Designing a nanobody against the MtrA helix-turn-helix domain

A site that mixes leucines with acidic and basic side chains asks a binder to cover nonpolar surface while leaving nearby charges either paired or in water. The helices and loops of the AraC/XylS-type domain of MtrA, a transcriptional regulator from Neisseria gonorrhoeae, pose this problem. All structures and outcomes here are computed, and none has been measured.

Target: KRLGHLIQKVIDKPEDEWNIDKMVAAANMSRAQLMRRFKSQVGLSPHAFVNHIRLQKGALLLKKTPDSVLEVALSVGFQSETHFGKAFKRQYHVSPGQYRKE

Starting nanobody: EVQLVESGGGLVQAGGSLRLSCAASGFTVSENSMYWYRQAPGKQRVVVASISRTGRIAYSNSVKGRFTISRDNAKNTVYLQMNSLKPEDTAVYYCARLLDRDTSEPGHWGQGTQVTVSS

The two are predicted to dock like this:
Amino acid sequence: KRLGHLIQKVIDKPEDEWNIDKMVAAANMSRAQLMRRFKSQVGLSPHAFVNHIRLQKGALLLKKTPDSVLEVALSVGFQSETHFGKAFKRQYHVSPGQYRKE
Amino acid sequence: EVQLVESGGGLVQAGGSLRLSCAASGFTVSENSMYWYRQAPGKQRVVVASISRTGRIAYSNSVKGRFTISRDNAKNTVYLQMNSLKPEDTAVYYCARLLDRDTSEPGHWGQGTQVTVSS
Repeated sequence: KRLGHLIQKVIDKPEDEWNIDKMVAAANMSRAQLMRRFKSQVGLSPHAFVNHIRLQKGALLLKKTPDSVLEVALSVGFQSETHFGKAFKRQYHVSPGQYRKE
Repeated sequence: EVQLVESGGGLVQAGGSLRLSCAASGFTVSENSMYWYRQAPGKQRVVVASISRTGRIAYSNSVKGRFTISRDNAKNTVYLQMNSLKPEDTAVYYCARLLDRDTSEPGHWGQGTQVTVSS
């Protein structure tokens, strides 16, 4: 069982391009097995998990660095501040800029 | 009287290289976060590279490992070295300056320089 290996790789480098082929390869299991086990053991789809981790790293960077919201978004794997901002607000219930001020 | 003037674009074969320059006036590039964006035909402008005031650098996944952003503070100029170019890199490339780190809207843009990569 290699699900923990994939989870650790995503946690280590959430900014990498995590498409289904890369996730399947890292988990060393079929696509169907990956989707099933991820849902049962993590409670999220693989994509939702990657975004969750990206946002967690983004939240840390917003507090620990002087980087702009756009720089943080880019460094954690988002290509636009708009996507990052919407996903961030969904997860944290405030905008990235407001989060930094708390 | 802030100006950003991009140069260095052109026609290049796939696998080739180009170096873009962005000469800035009216502000100091080393005191600002600077960005390269590109806009492919029929698509929205997207960020490809950034360099922060402290020199931290980030790249989009589509260019990571092939493009390098740098700056020359004495010349007040930002560069984008583009290697291993692909036809999908064809776009107008823009240099941009960010005014407020929390709004993420660039306040100043250049006019752009065309890069065309033929297969």

Residues are numbered sequentially along each chain, not by an antibody scheme. Each step mutates the incumbent, the best binder so far.

The starting nanobody cannot be placed on the target with confidence, so its contacts are unknown. What does p.Thr54Tyr/p.Gly107Ala, in CDR2 and CDR3, do? It brings a slight predicted gain and becomes the incumbent. Tyr54 rests against target Pro66, while Ala107 makes no lasting contact. An aromatic face suits a proline ring, which may help, though neither mutation is tested alone.

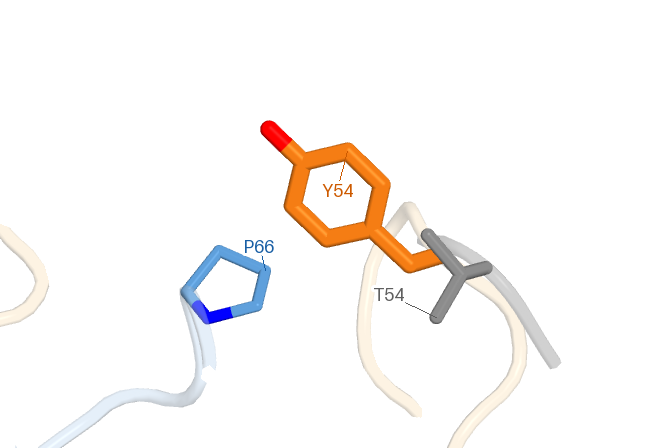
The p.Thr54Tyr mutation beside target Pro66, with the old side chain gray, the new one orange and the target blue. In every panel, a dashed line is a polar contact in that particular model; a bond that most other predictions lack is treated as absent in the text.

In CDR2, Ser50 grazes target Glu71 and Leu74, and Ser52 has a backbone hydrogen bond to that glutamate. How does p.Ser50Asn/p.Ser52Lys fare? It comes out far behind in the prediction and is dropped. No reliable pose remains. Lysine might seem a good partner for glutamate, but one or both positions may lack room for a larger side chain.

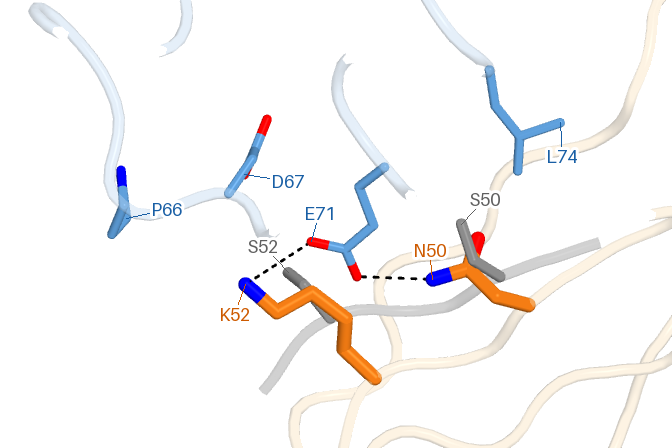
The p.Ser50Asn/p.Ser52Lys pair with target Pro66, Asp67, Glu71 and Leu74.

What follows from p.Tyr54Asp/p.Ile57Thr in CDR2, where Tyr54 lies on target Pro66 and Ile57 has no regular partner? The prediction is about level, and the incumbent stays. Neither new residue holds a contact, and binder Arg56 leaves target Asp67. Meanwhile binder Asp102 meets target Lys101, and binder Glu105 gains a backbone hydrogen bond to target Glu81, so CDR3 may make up for what CDR2 gives away.

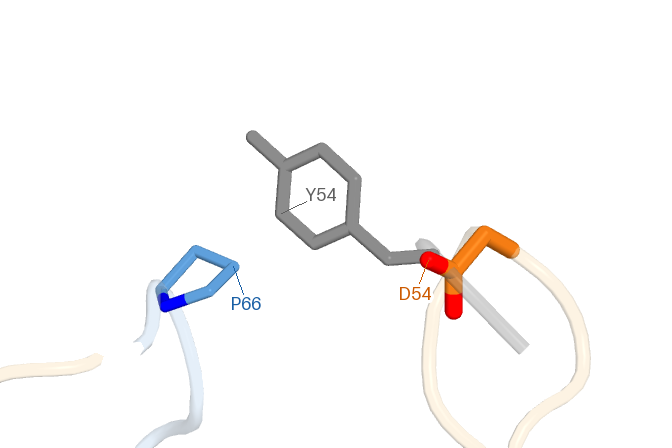
The p.Tyr54Asp mutation beside target Pro66.

Arg53 in CDR2 makes no sustained contact with the target. Does p.Arg53Ser matter? It comes out ahead in the prediction and is kept. Ser53 has no partner either, so the contacts do not explain the gain.

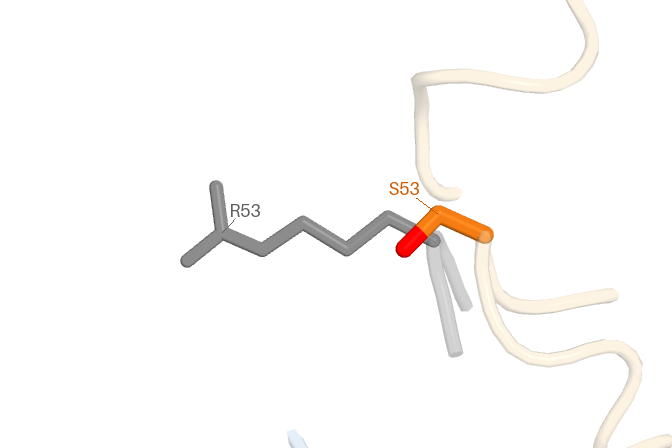
The p.Arg53Ser mutation, with no target residue near enough to draw.

Ser33 in CDR1 hydrogen-bonds to target Glu71, and Ser104 in CDR3 sits against target Glu81. What does p.Ser33His/p.Ser104His bring? The result is a predicted loss, and the pair is discarded. His33 keeps the bond, and His104 adds a backbone hydrogen bond while staying against Glu81. Binder Ser52 and Arg56 gain bonds to target Glu71 and Ser75, but binder Tyr37 loses its bond to Glu81, and binder Asn61 leaves target Glu17. The bulkier rings may shift the fit unfavorably.

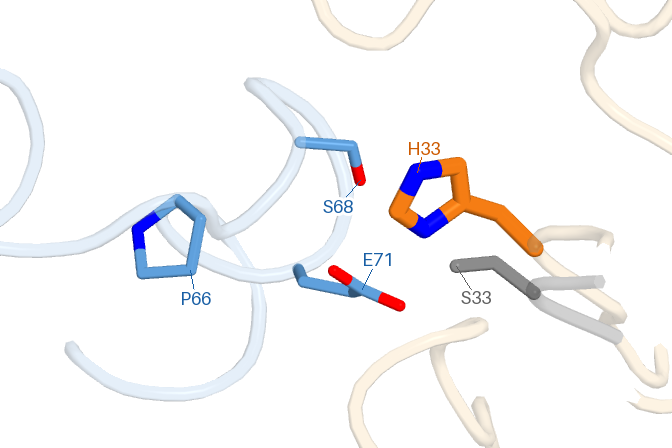
The p.Ser33His mutation with target Pro66, Ser68 and Glu71.

Neither Val29 in CDR1 nor Pro106 in CDR3 touches the target consistently. How does p.Val29Phe/p.Pro106Ser compare? It yields a predicted gain, and both mutations are carried forward. The new residues also lack steady partners. Elsewhere, binder Asn61 packs and hydrogen-bonds with target Gln79, giving up its bond to target Glu15, and binder Leu98 reaches target Leu70. Binder Tyr37 loses target Leu70 and Glu81. Altered loop shapes may have reseated the nanobody.

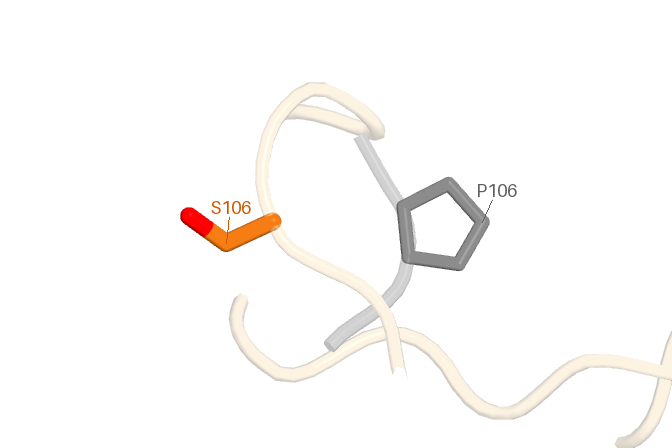
The p.Pro106Ser mutation, with the old binder laid onto the new pose and no target residue near enough to draw.

Tyr35 in CDR1 hydrogen-bonds to target Ser68 and lies against target Leu70 and Glu71, while Ala58 in CDR2 touches target Leu74. Where does p.Tyr35Leu/p.Ala58Trp land? It roughly ties in the prediction and is not adopted. Leu35 only brushes Leu70, whereas Trp58 contacts Leu74 and bonds to its backbone. Binder Asp102 gains a salt bridge to target Lys101, binder Ser104 replaces binder Val47 on Leu70, and binder Asn61 loses target Gln79. The gains and losses plausibly cancel.

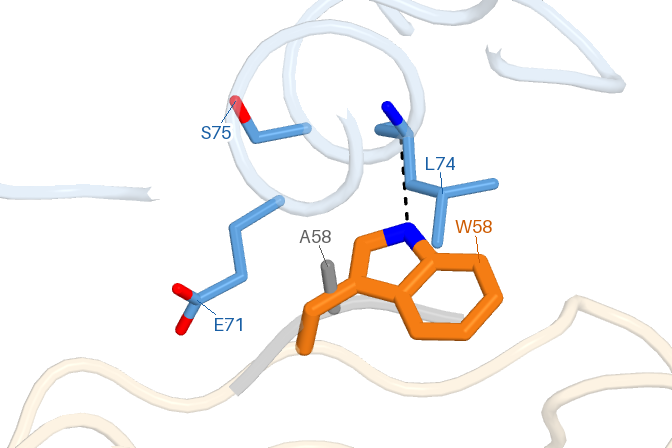
The p.Ala58Trp mutation with target Glu71, Leu74 and Ser75.

Tyr59 in CDR2 skims target Leu74, and binder Ser104 now hydrogen-bonds to target Glu81 through both backbone and side chain. What comes of p.Tyr59Phe/p.Ser104Arg? A large predicted loss leaves the incumbent in place. Phe59 still skims Leu74. Arg104 lies against Glu81 without a salt bridge and bonds to target Thr82 instead. Binder Asn61 adds a bond to target Gln79, but binder Leu98 leaves target Leu70. Losing serine's bonds is the likelier cause, although the mutations are not separated.

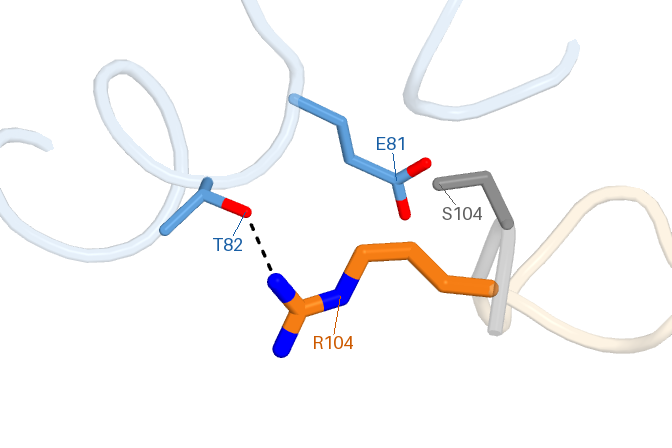
The p.Ser104Arg mutation with target Glu81 and Thr82.

Arg56 in CDR2 touches target Leu61 and forms a salt bridge with target Asp67. What is the effect of p.Arg56His? The prediction hardly moves, so arginine stays. His56 hydrogen-bonds to Asp67, and binder Asn61 loses its hold on target Gln79. A neutral hydrogen bond may serve this aspartate about as well as a charge pair.

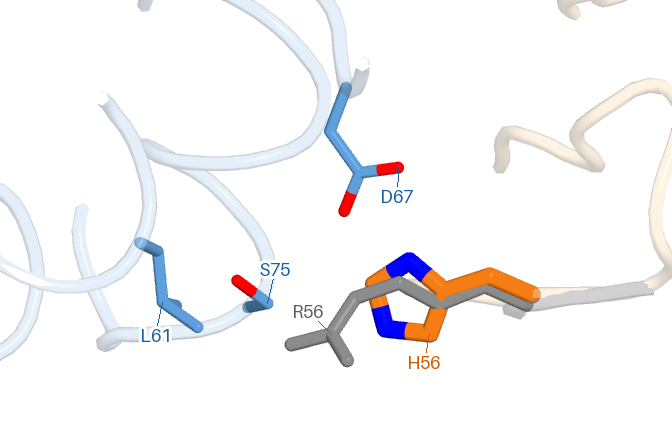
The p.Arg56His mutation with target Leu61, Asp67 and Ser75.

Binder Tyr54 covers target Pro66 and now bonds to target Asp67, while Asp102 in CDR3 rests on target Gly97 and forms a salt bridge with target Arg100. How does p.Tyr54Ser/p.Asp102Tyr turn out? It falls far behind in the prediction and is set aside. The binder can no longer be placed reliably. Removing the ring at 54, the negative charge at 102, or both could be responsible.

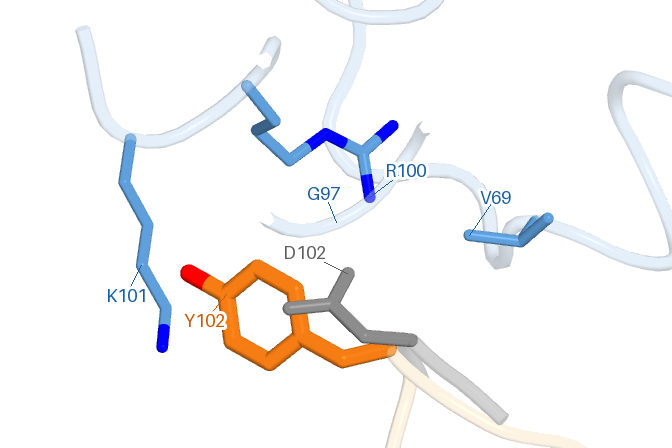
The p.Asp102Tyr mutation with target Val69, Gly97, Arg100 and Lys101.

What about p.Ile57Thr/p.Asp102Phe, which changes the unengaged Ile57 along with the aspartate that meets target Gly97 and Arg100? The predicted loss is large, and the incumbent stands. Again no dependable pose emerges. Since threonine at 57 was part of an earlier tie, suspicion falls on position 102, where phenylalanine adds bulk and cannot form a salt bridge.

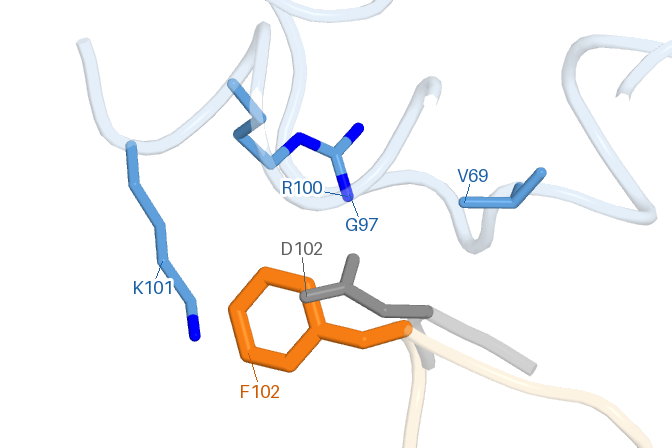
The p.Asp102Phe mutation with target Val69, Gly97, Arg100 and Lys101.

With binder Ser104 hydrogen-bonded to target Glu81, what does p.Ser104Tyr do alone? It comes out far behind in the prediction and is not kept. Tyr104 presses against target Val69 and Glu81 without those bonds, while binder Tyr35 gains one to target Glu71. Together with the histidine and arginine variants, this suggests that a small polar residue fits position 104 best.

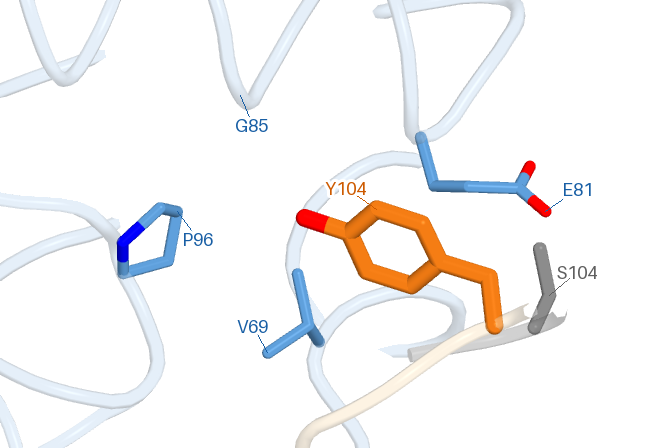
The p.Ser104Tyr mutation with target Val69, Glu81, Gly85 and Pro96.

Binder Phe29 has no lasting target contact, and binder Tyr54 engages target Pro66 and Asp67. What does p.Phe29Val/p.Tyr54Ser produce? It gives a large predicted loss and is rejected. Neither replacement holds a contact. Binder Asn61 trades target Gln79 for the backbone of target Gly77, binder Leu98 leaves target Leu70, and binder Ser52 bonds to target Glu71. Contacts that arrived with p.Val29Phe/p.Pro106Ser thus disappear, hinting that Phe29 supports the pose. Losing Tyr54 may also count, although an earlier design tolerated aspartate there.

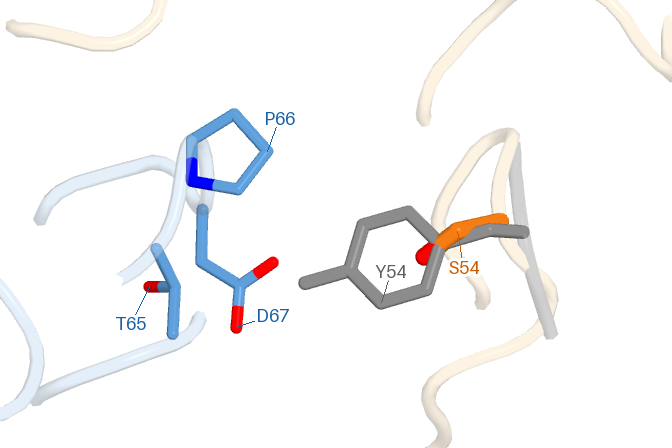
The p.Tyr54Ser mutation with target Thr65, Pro66 and Asp67.

Binder Ile57 still has no steady partner. How does p.Ile57Thr fare by itself? It delivers a predicted gain and becomes the incumbent. Thr57 makes no lasting contact either, leaving the gain unexplained. The result does suggest that its earlier companions, Asp54 and Phe102, each carried a cost.

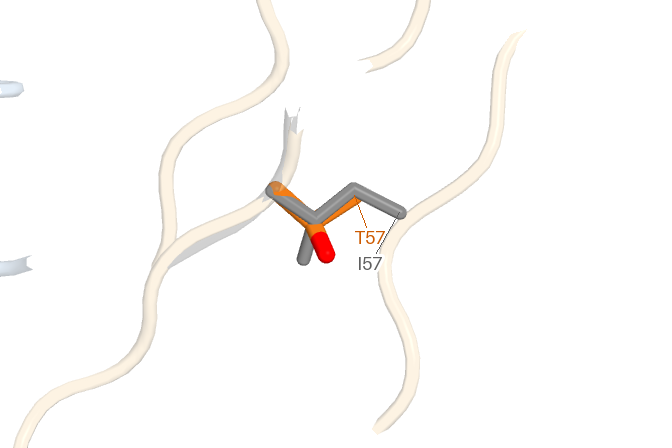
The p.Ile57Thr mutation, with no target residue near enough to draw.

The best design overall carries p.Val29Phe/p.Arg53Ser/p.Thr54Tyr/p.Ile57Thr/p.Pro106Ser/p.Gly107Ala. It comes out far ahead of the start in the prediction, and its interface is modelled with moderate confidence.

Final nanobody: EVQLVESGGGLVQAGGSLRLSCAASGFTFSENSMYWYRQAPGKQRVVVASISSYGRTAYSNSVKGRFTISRDNAKNTVYLQMNSLKPEDTAVYYCARLLDRDTSESAHWGQGTQVTVSS

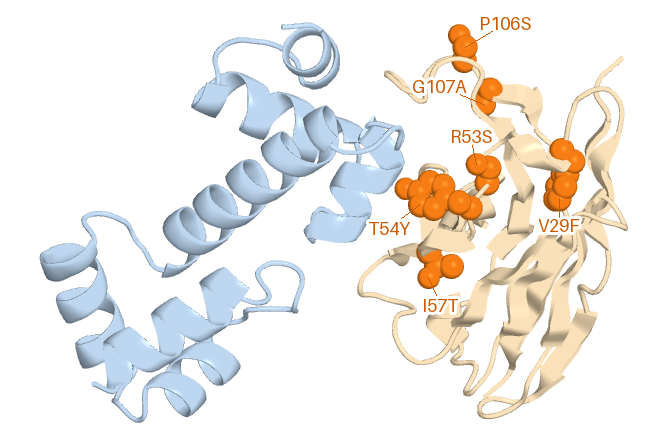
The final complex, with the target pale blue, the binder pale orange and side chains that differ from the start as orange spheres.

The predictions favor nonpolar cover for the target's leucines: binder Tyr35, Val47 and Leu98 on Leu70, and binder Val47 and Ala58 on Leu74. Polar partners surround this patch. Binder Ser33 bonds to target Glu71, Tyr35 to target Ser68, Asn61 to target Gln79, and Arg56 to target Asp67 and Ser75, although histidine does about as well at 56. Tyrosine at binder position 54 suits target Pro66 and Asp67.

In CDR3, where Arg101 bonds to the target backbone at Pro66 and Val69, the predictions favor an acid at 102 facing target Arg100 and a small hydrogen-bonding residue at 104 facing target Glu81. They disfavor aromatics at 102, bulk at 104, and enlarging binder Ser50 and Ser52 together. Outside the direct contacts, they favor binder Ser53 and Thr57, and probably Phe29.